The nanobody covered a patch of small ribosomal subunit protein uS8 made up of a helix and the exposed strand beside it, along with a nearby loop and a second helix. All structures and binding outcomes described here were computed, and none came from an experiment.

Target sequence: MFDPIADMLTRIRNAAAVGKTWVDVPYSKPKAAIADVLTRHGYLRSYQVTDDDKPVVRLQLSEEDQPNPITQVHRVSKPGRRVYTPAEDIPTVLRGRGMVILSTSSGIMSGAQARQQGVGGEIMCKVW

Starting nanobody: QVQLVESGGGLVQAGGSLRLSCAASESNFSSFEFGWFRQAPGPEREFVATIGWSESTTYYRNSVKGRFTISRDNAKNTVYLQMNNMKPEDTAVYYCAAYERLSKRLLTGRVYWGQGTQVTVSS

Here is the predicted structure of the unmutated complex.
Amino acid sequence: MFDPIADMLTRIRNAAAVGKTWVDVPYSKPKAAIADVLTRHGYLRSYQVTDDDKPVVRLQLSEEDQPNPITQVHRVSKPGRRVYTPAEDIPTVLRGRGMVILSTSSGIMSGAQARQQGVGGEIMCKVW
Amino acid sequence: QVQLVESGGGLVQAGGSLRLSCAASESNFSSFEFGWFRQAPGPEREFVATIGWSESTTYYRNSVKGRFTISRDNAKNTVYLQMNNMKPEDTAVYYCAAYERLSKRLLTGRVYWGQGTQVTVSS
């Protein structure tokens, strides 16, 4: 079963591992929303959705010669096996040094934001 | 482009309080969301607190909830982190971050960082 979110996360992880400063992934609304959460939490420098026939999400990981802030990113919920959590059970990553990203009825957001809003959802990924 | 300058760091005894400030350069301060992050020696940078465009839209890492308060003063282009009941594990370099969504149509976002201010909590 194809998993476009897992594809995005794999591309980010591979680019970080070899010290690349940027990576492109094919556009989708969930991917852009994940990029936004990553940027807000300092795991990306920026993101941009290109304005063309086949748009991509252009992700800036780091400046040249600077360490990449992403150590790991793991897919949690998958098309063949979805993982959901109520707000009170949202997991922490590395005692709060990382984060989870949830898809909720109020949008894609960090676990910390979801917990504060009292919303649960689908656990998309963990990043640290 | 926005520039961020943190101040207010220093040495504090456990149980004490400290207030950090983050002054932002003049450029659409009210359109930014802000956060505080920290980095201790060895560990990676960790999230501390975030404040949205509205002063009431805040969220915190669990270990600081109830002890730390993030706030913003749009008139002074300044973000604050009030840190109470401080613990030795709060020792870190604290960074201010500003997040800007540059275009609604193009879905572009960017984060800017300050240079950091050292906070040390002695036991």

Residues are numbered sequentially along each chain, not by an antibody scheme. The binder's CDR3 ran along the target strand, pairing backbone to backbone with Arg45, Tyr47 and Val49. CDR1 formed a salt bridge with target Arg40, CDR2 reached the second helix, and framework aromatics rested against target His41 and Gly42.

## Y59W

Y59W, in CDR2, was predicted to bind far worse than the starting design. Tyr59 had lain against target Gln113 and Gln116 and hydrogen-bonded to Gln113. Tryptophan kept the packing but lost the bond, and a new backbone bond from binder Thr58 to Gln116 apparently could not compensate.

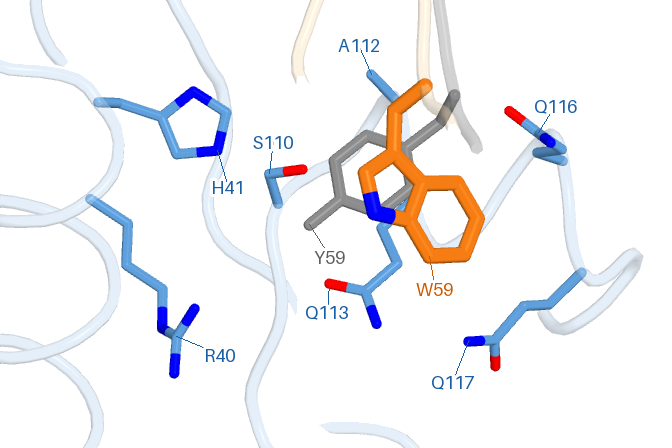
Y59W near target Gln113 and Gln116, with the old side chain gray, the new one orange and target residues blue. Dashes in these pictures mark polar contacts in a single prediction; a bond that most other predictions lack is treated as absent in the text.

## Y99L+R101H

The CDR3 pair Y99L+R101H was predicted to be severely damaging. Both original residues had engaged target Asp36, Tyr99 through a hydrogen bond and Arg101 through a salt bridge. The variant could not be placed reliably, perhaps because that carboxylate had lost both partners.

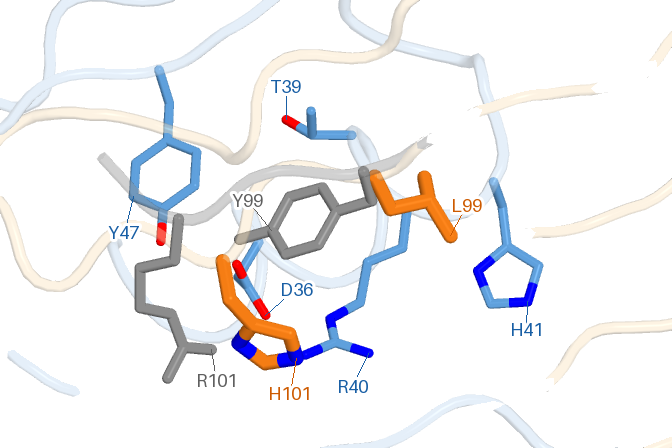
Y99L+R101H overlaid on the earlier pose, near target Asp36 and Arg40.

## R110Y

With R110Y in CDR3, the nanobody was predicted to bind much worse. Arg110 had rested on target Ser46, close to the positive charge of target Arg45. Removing a like charge might seem helpful, but tyrosine left no dependable model of the complex.

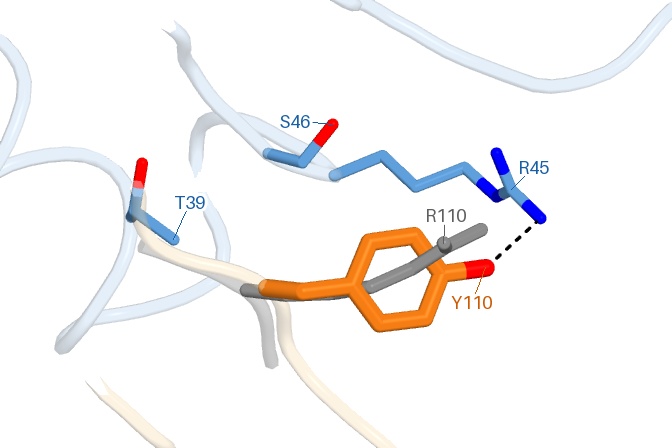
R110Y beside target Arg45 and Ser46.

## T108S

T108S, also in CDR3, was predicted to be advantageous. Thr108 had only grazed target Tyr47 and Gln48, whereas serine settled against Gln48, and the backbone of binder Thr58 gained a hydrogen bond to target Gln116. Shedding a methyl group may have let the loop sit closer. This variant became the working design.

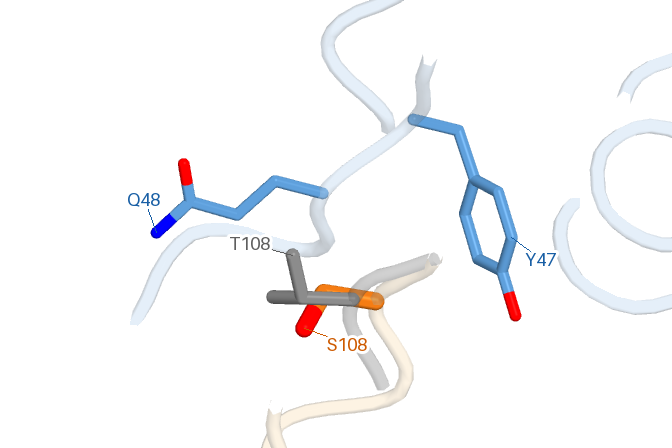
T108S beside target Tyr47 and Gln48.

## L107Y+R110Q

L107Y+R110Q, in CDR3, was predicted to bind far worse than the new working design. Tyr107 preserved leucine's packing and backbone bond with target Val49 and added contact with Tyr47. Gln110, however, only brushed the surface where arginine had packed. That loss may have mattered, though the changes were not separated.

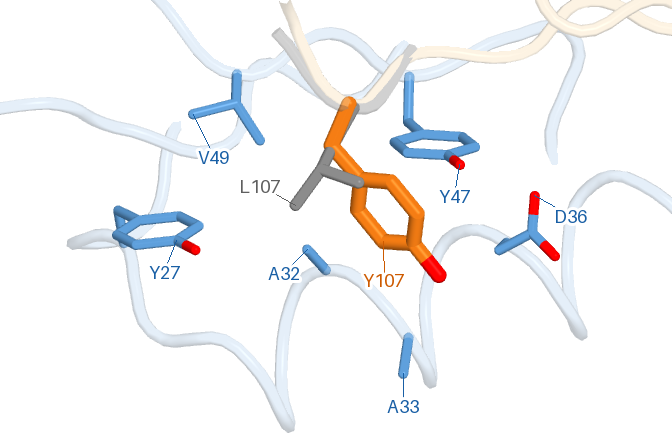
L107Y near target Tyr47 and Val49.

## R110L

On its own, R110L was predicted to be damaging. Leucine removed the like-charge pairing and lay against target Arg45 and Ser46, so the contacts offered no clear explanation.

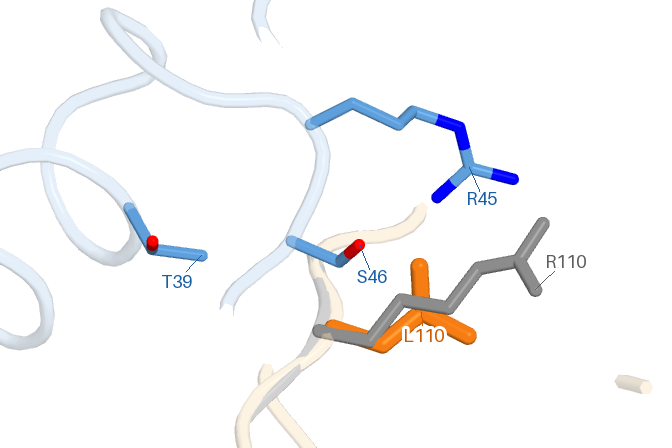
R110L near target Thr39, Arg45 and Ser46.

## L106T+L107Y+V111I

Three CDR3 changes, L106T+L107Y+V111I, were together predicted to be highly damaging. Leu106 had touched target Asp51, while Leu107 and Val111 held the two ends of the strand pairing. No trustworthy arrangement emerged to show which change was responsible.

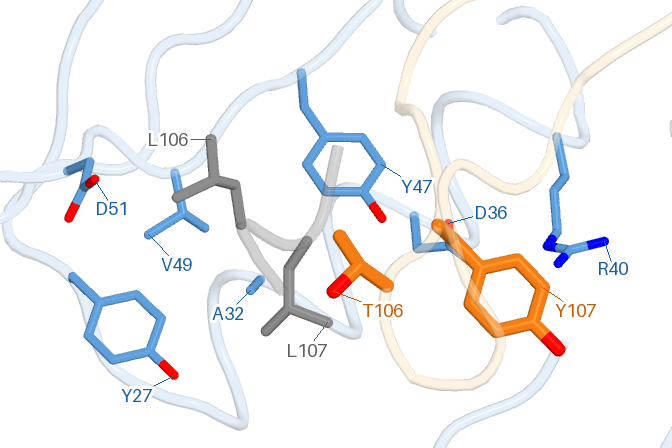
L106T and L107Y overlaid on the earlier pose, near target Val49 and Asp51.

## L106T+L107Y

L106T+L107Y was also predicted to bind much worse. The leucines had covered target Asp51 and Val49, and their replacements again could not be positioned reliably. The damage therefore did not require V111I.

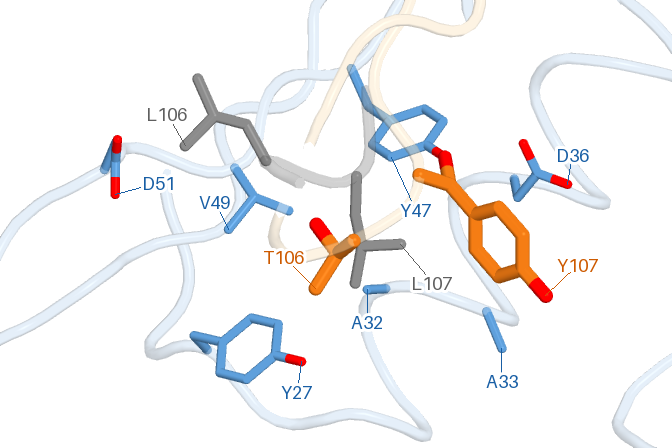
L106T+L107Y beside target Tyr47, Val49 and Asp51.

## W53K+L107Y

W53K+L107Y was predicted to be tolerated, with no clear gain, and was not kept. Position 53 in CDR2 made no lasting target contact as either residue. Tyr107 still leaned on target Val49 but lost the backbone bond, and binder Arg110 no longer sat near target Arg45. Tyrosine could evidently fit at 107 in some combinations.

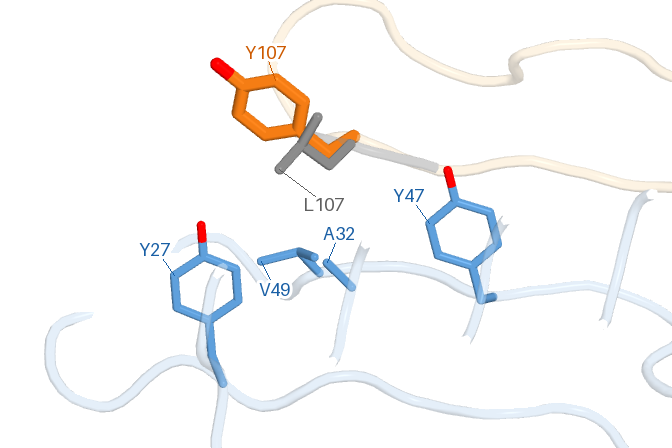
L107Y among target Tyr27, Ala32, Tyr47 and Val49.

## T58Q+Y99Q

Spanning CDR2 and CDR3, T58Q+Y99Q was predicted to bind far worse. Thr58 had bonded to target Gln116 through its backbone, which glutamine could in principle also do. Tyr99 had laid its ring across target Thr39 and Arg40, making it the likelier loss, though there was no reliable structure to check.

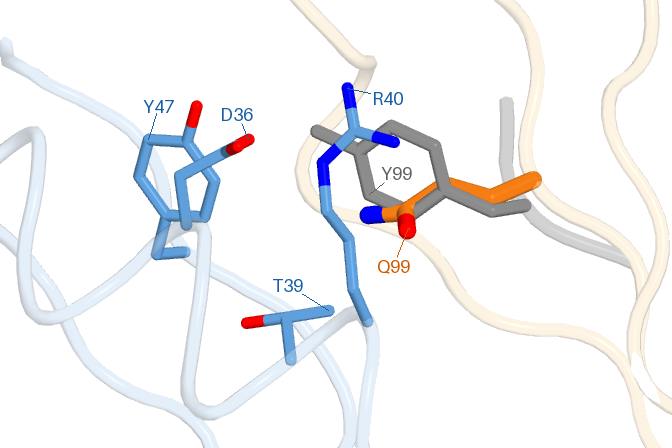
Y99Q overlaid on the earlier pose, near target Asp36, Thr39 and Arg40.

## Y59S+Y99F

Y59S+Y99F was predicted to be very damaging. In the working design, Tyr59 hydrogen-bonded to target Gln117 and Tyr99 to target Asp36. Serine is much shorter than tyrosine and phenylalanine lacks its hydroxyl, so the hold on both helices may have suffered. The variant found no convincing placement.

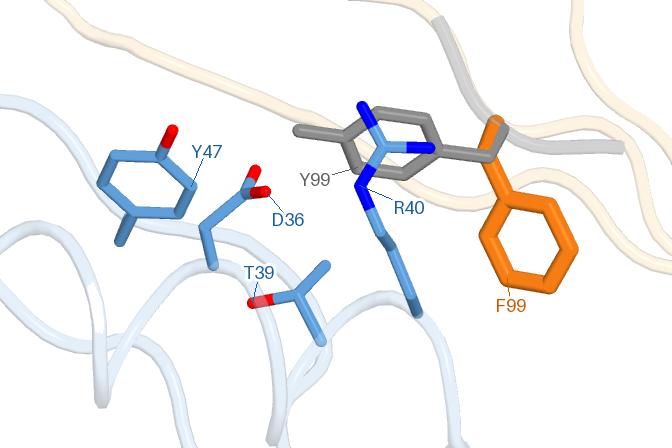
Y99F near target Asp36, Thr39 and Arg40.

## E55A+L106T+V111I

E55A+L106T+V111I was predicted to bind better. Position 55 in CDR2 had no stable target contact before or after. Thr106 packed against target Val49, whereas leucine had met Asp51. Ile111 retained valine's backbone bond to target Arg45 and its contacts with Thr39 and Arg45, possibly filling that space more fully. No single change could be credited, and all three entered the working design.

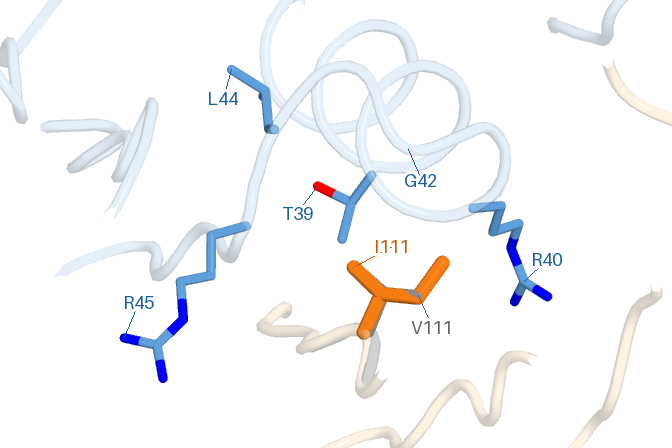
V111I beside target Thr39 and Arg45.

## Y99Q+G109V+I111K

The CDR3 variant Y99Q+G109V+I111K was predicted to bind much worse. It removed the tyrosine that bonded to target Asp36, and put a branched side chain and a charge at positions paired with target Tyr47 and Arg45. Any of these could explain why no credible complex was obtained.

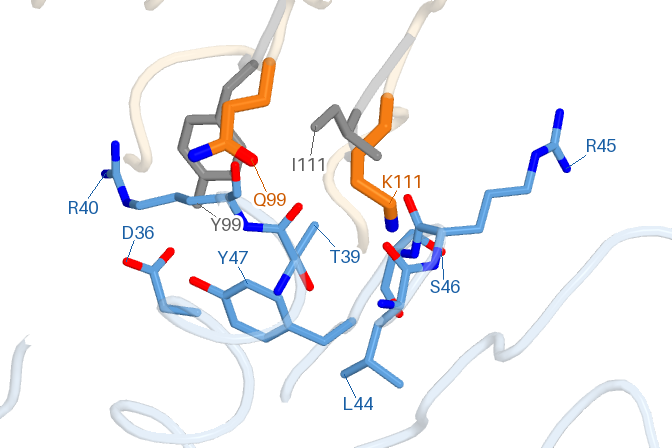
Y99Q and I111K overlaid on the earlier pose, near target Asp36, Thr39 and Arg45.

## R101H+S108R+G109A

R101H+S108R+G109A was predicted to bind about as well as the working design, which stayed unchanged. His101 avoided arginine's like-charge approach to target Arg40 but scarcely reached Asp36 and Tyr47. Arg108 still touched target Gln48, and Ala109 added packing to its backbone bond with target Tyr47. Binder Tyr59 lost a hydrogen bond to target Gln113, so gains and losses may have cancelled.

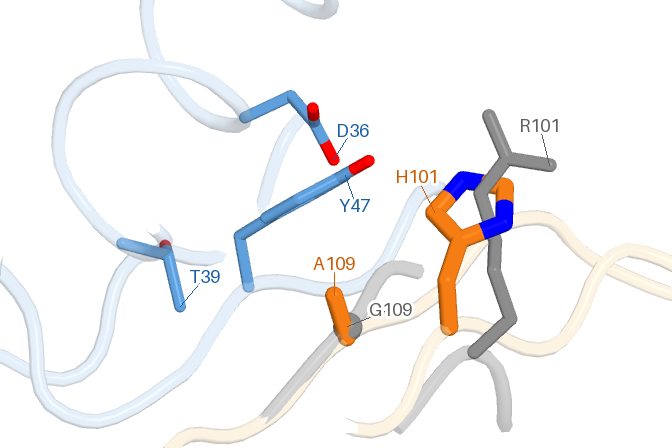
R101H and G109A near target Asp36, Thr39 and Tyr47.

## S31N+W53K

S31N+W53K, in CDR1 and CDR2, was predicted to be advantageous and was carried forward. Neither position held a steady contact with the target, before or after. Binder Thr106, however, gained a hydrogen bond to the backbone of target Val49 and contact with Asp51, suggesting an indirect effect on CDR3.

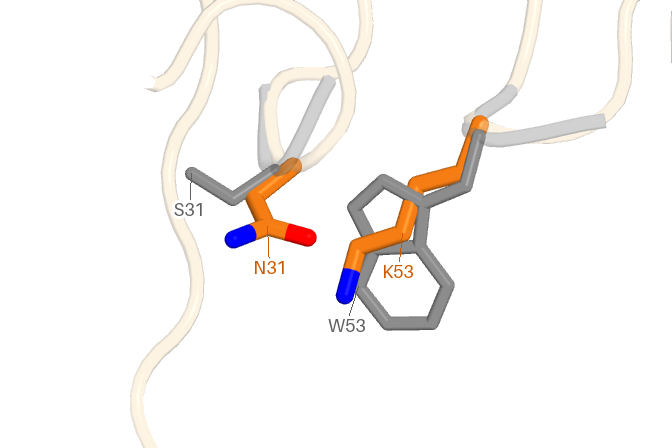
S31N+W53K, with no target residue near enough to show.

## Y99F+G109F

Y99F+G109F was predicted to be strongly damaging. Phe99 still touched target Arg40 but lost Thr39 and the bond to Asp36. Phe109 kept its backbone bond while spreading over target Thr39, Arg40 and Tyr47. Binder Tyr59 shifted from target Gln116 and Gln117 to His41, and binder Glu46 left target Arg97, suggesting that the nanobody had tilted.

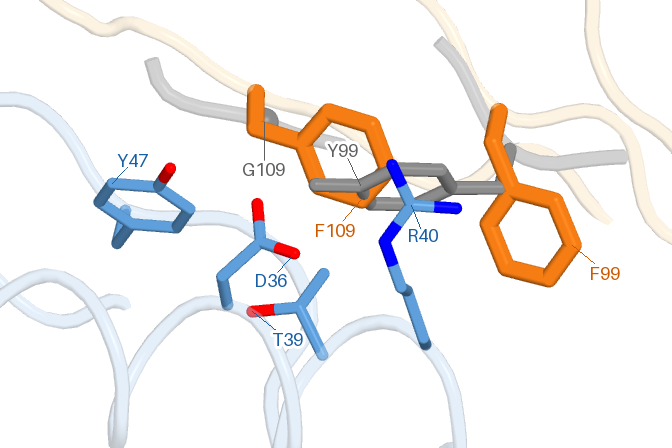
Y99F+G109F near target Asp36, Thr39, Arg40 and Tyr47.

## Y99W

With Y99W alone, the nanobody was predicted to bind far worse. Tryptophan is bulkier than tyrosine and lacks the hydroxyl suited to target Asp36. The complex could not be modelled with confidence, suggesting that an aromatic ring was not enough here.

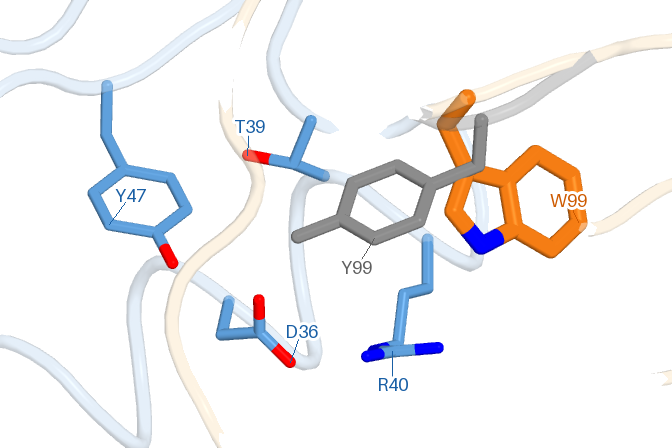
Y99W overlaid on the earlier pose, near target Asp36, Thr39 and Arg40.

## The final design

The best design carried S31N+W53K+E55A+L106T+T108S+V111I and was predicted to bind far better than the start, with a confidently modelled interface.

Final sequence: QVQLVESGGGLVQAGGSLRLSCAASESNFSNFEFGWFRQAPGPEREFVATIGKSASTTYYRNSVKGRFTISRDNAKNTVYLQMNNMKPEDTAVYYCAAYERLSKRTLSGRIYWGQGTQVTVSS

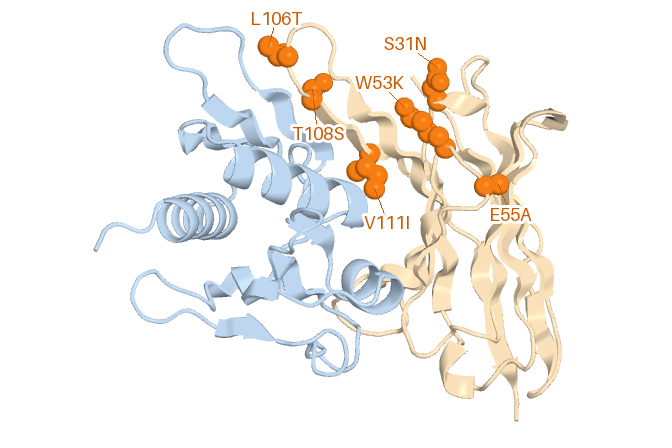
The final complex, with the target pale blue, the binder pale orange and changed side chains as orange spheres.

## What this target wants

The predictions favored a CDR3 whose backbone at 107, 109 and 111 paired with target Val49, Tyr47 and Arg45. Modest side chains suited this stretch: threonine at 106, leucine at 107, serine at 108, glycine or perhaps alanine at 109, and a branched hydrophobic residue at 111.

On the helices, they favored Tyr99 for its ring and its hydrogen bond to target Asp36, and Tyr59 against the target's glutamines. Binder Glu33 paired with target Arg40 and framework aromatics covered target His41 and Gly42, though these were never varied.

The changes to avoid were replacing Tyr99, Tyr59 or Arg110, despite the arginine's like-charged neighbor. Bulk at 109 and tyrosine at 107 also called for caution, although both were tested only in combinations.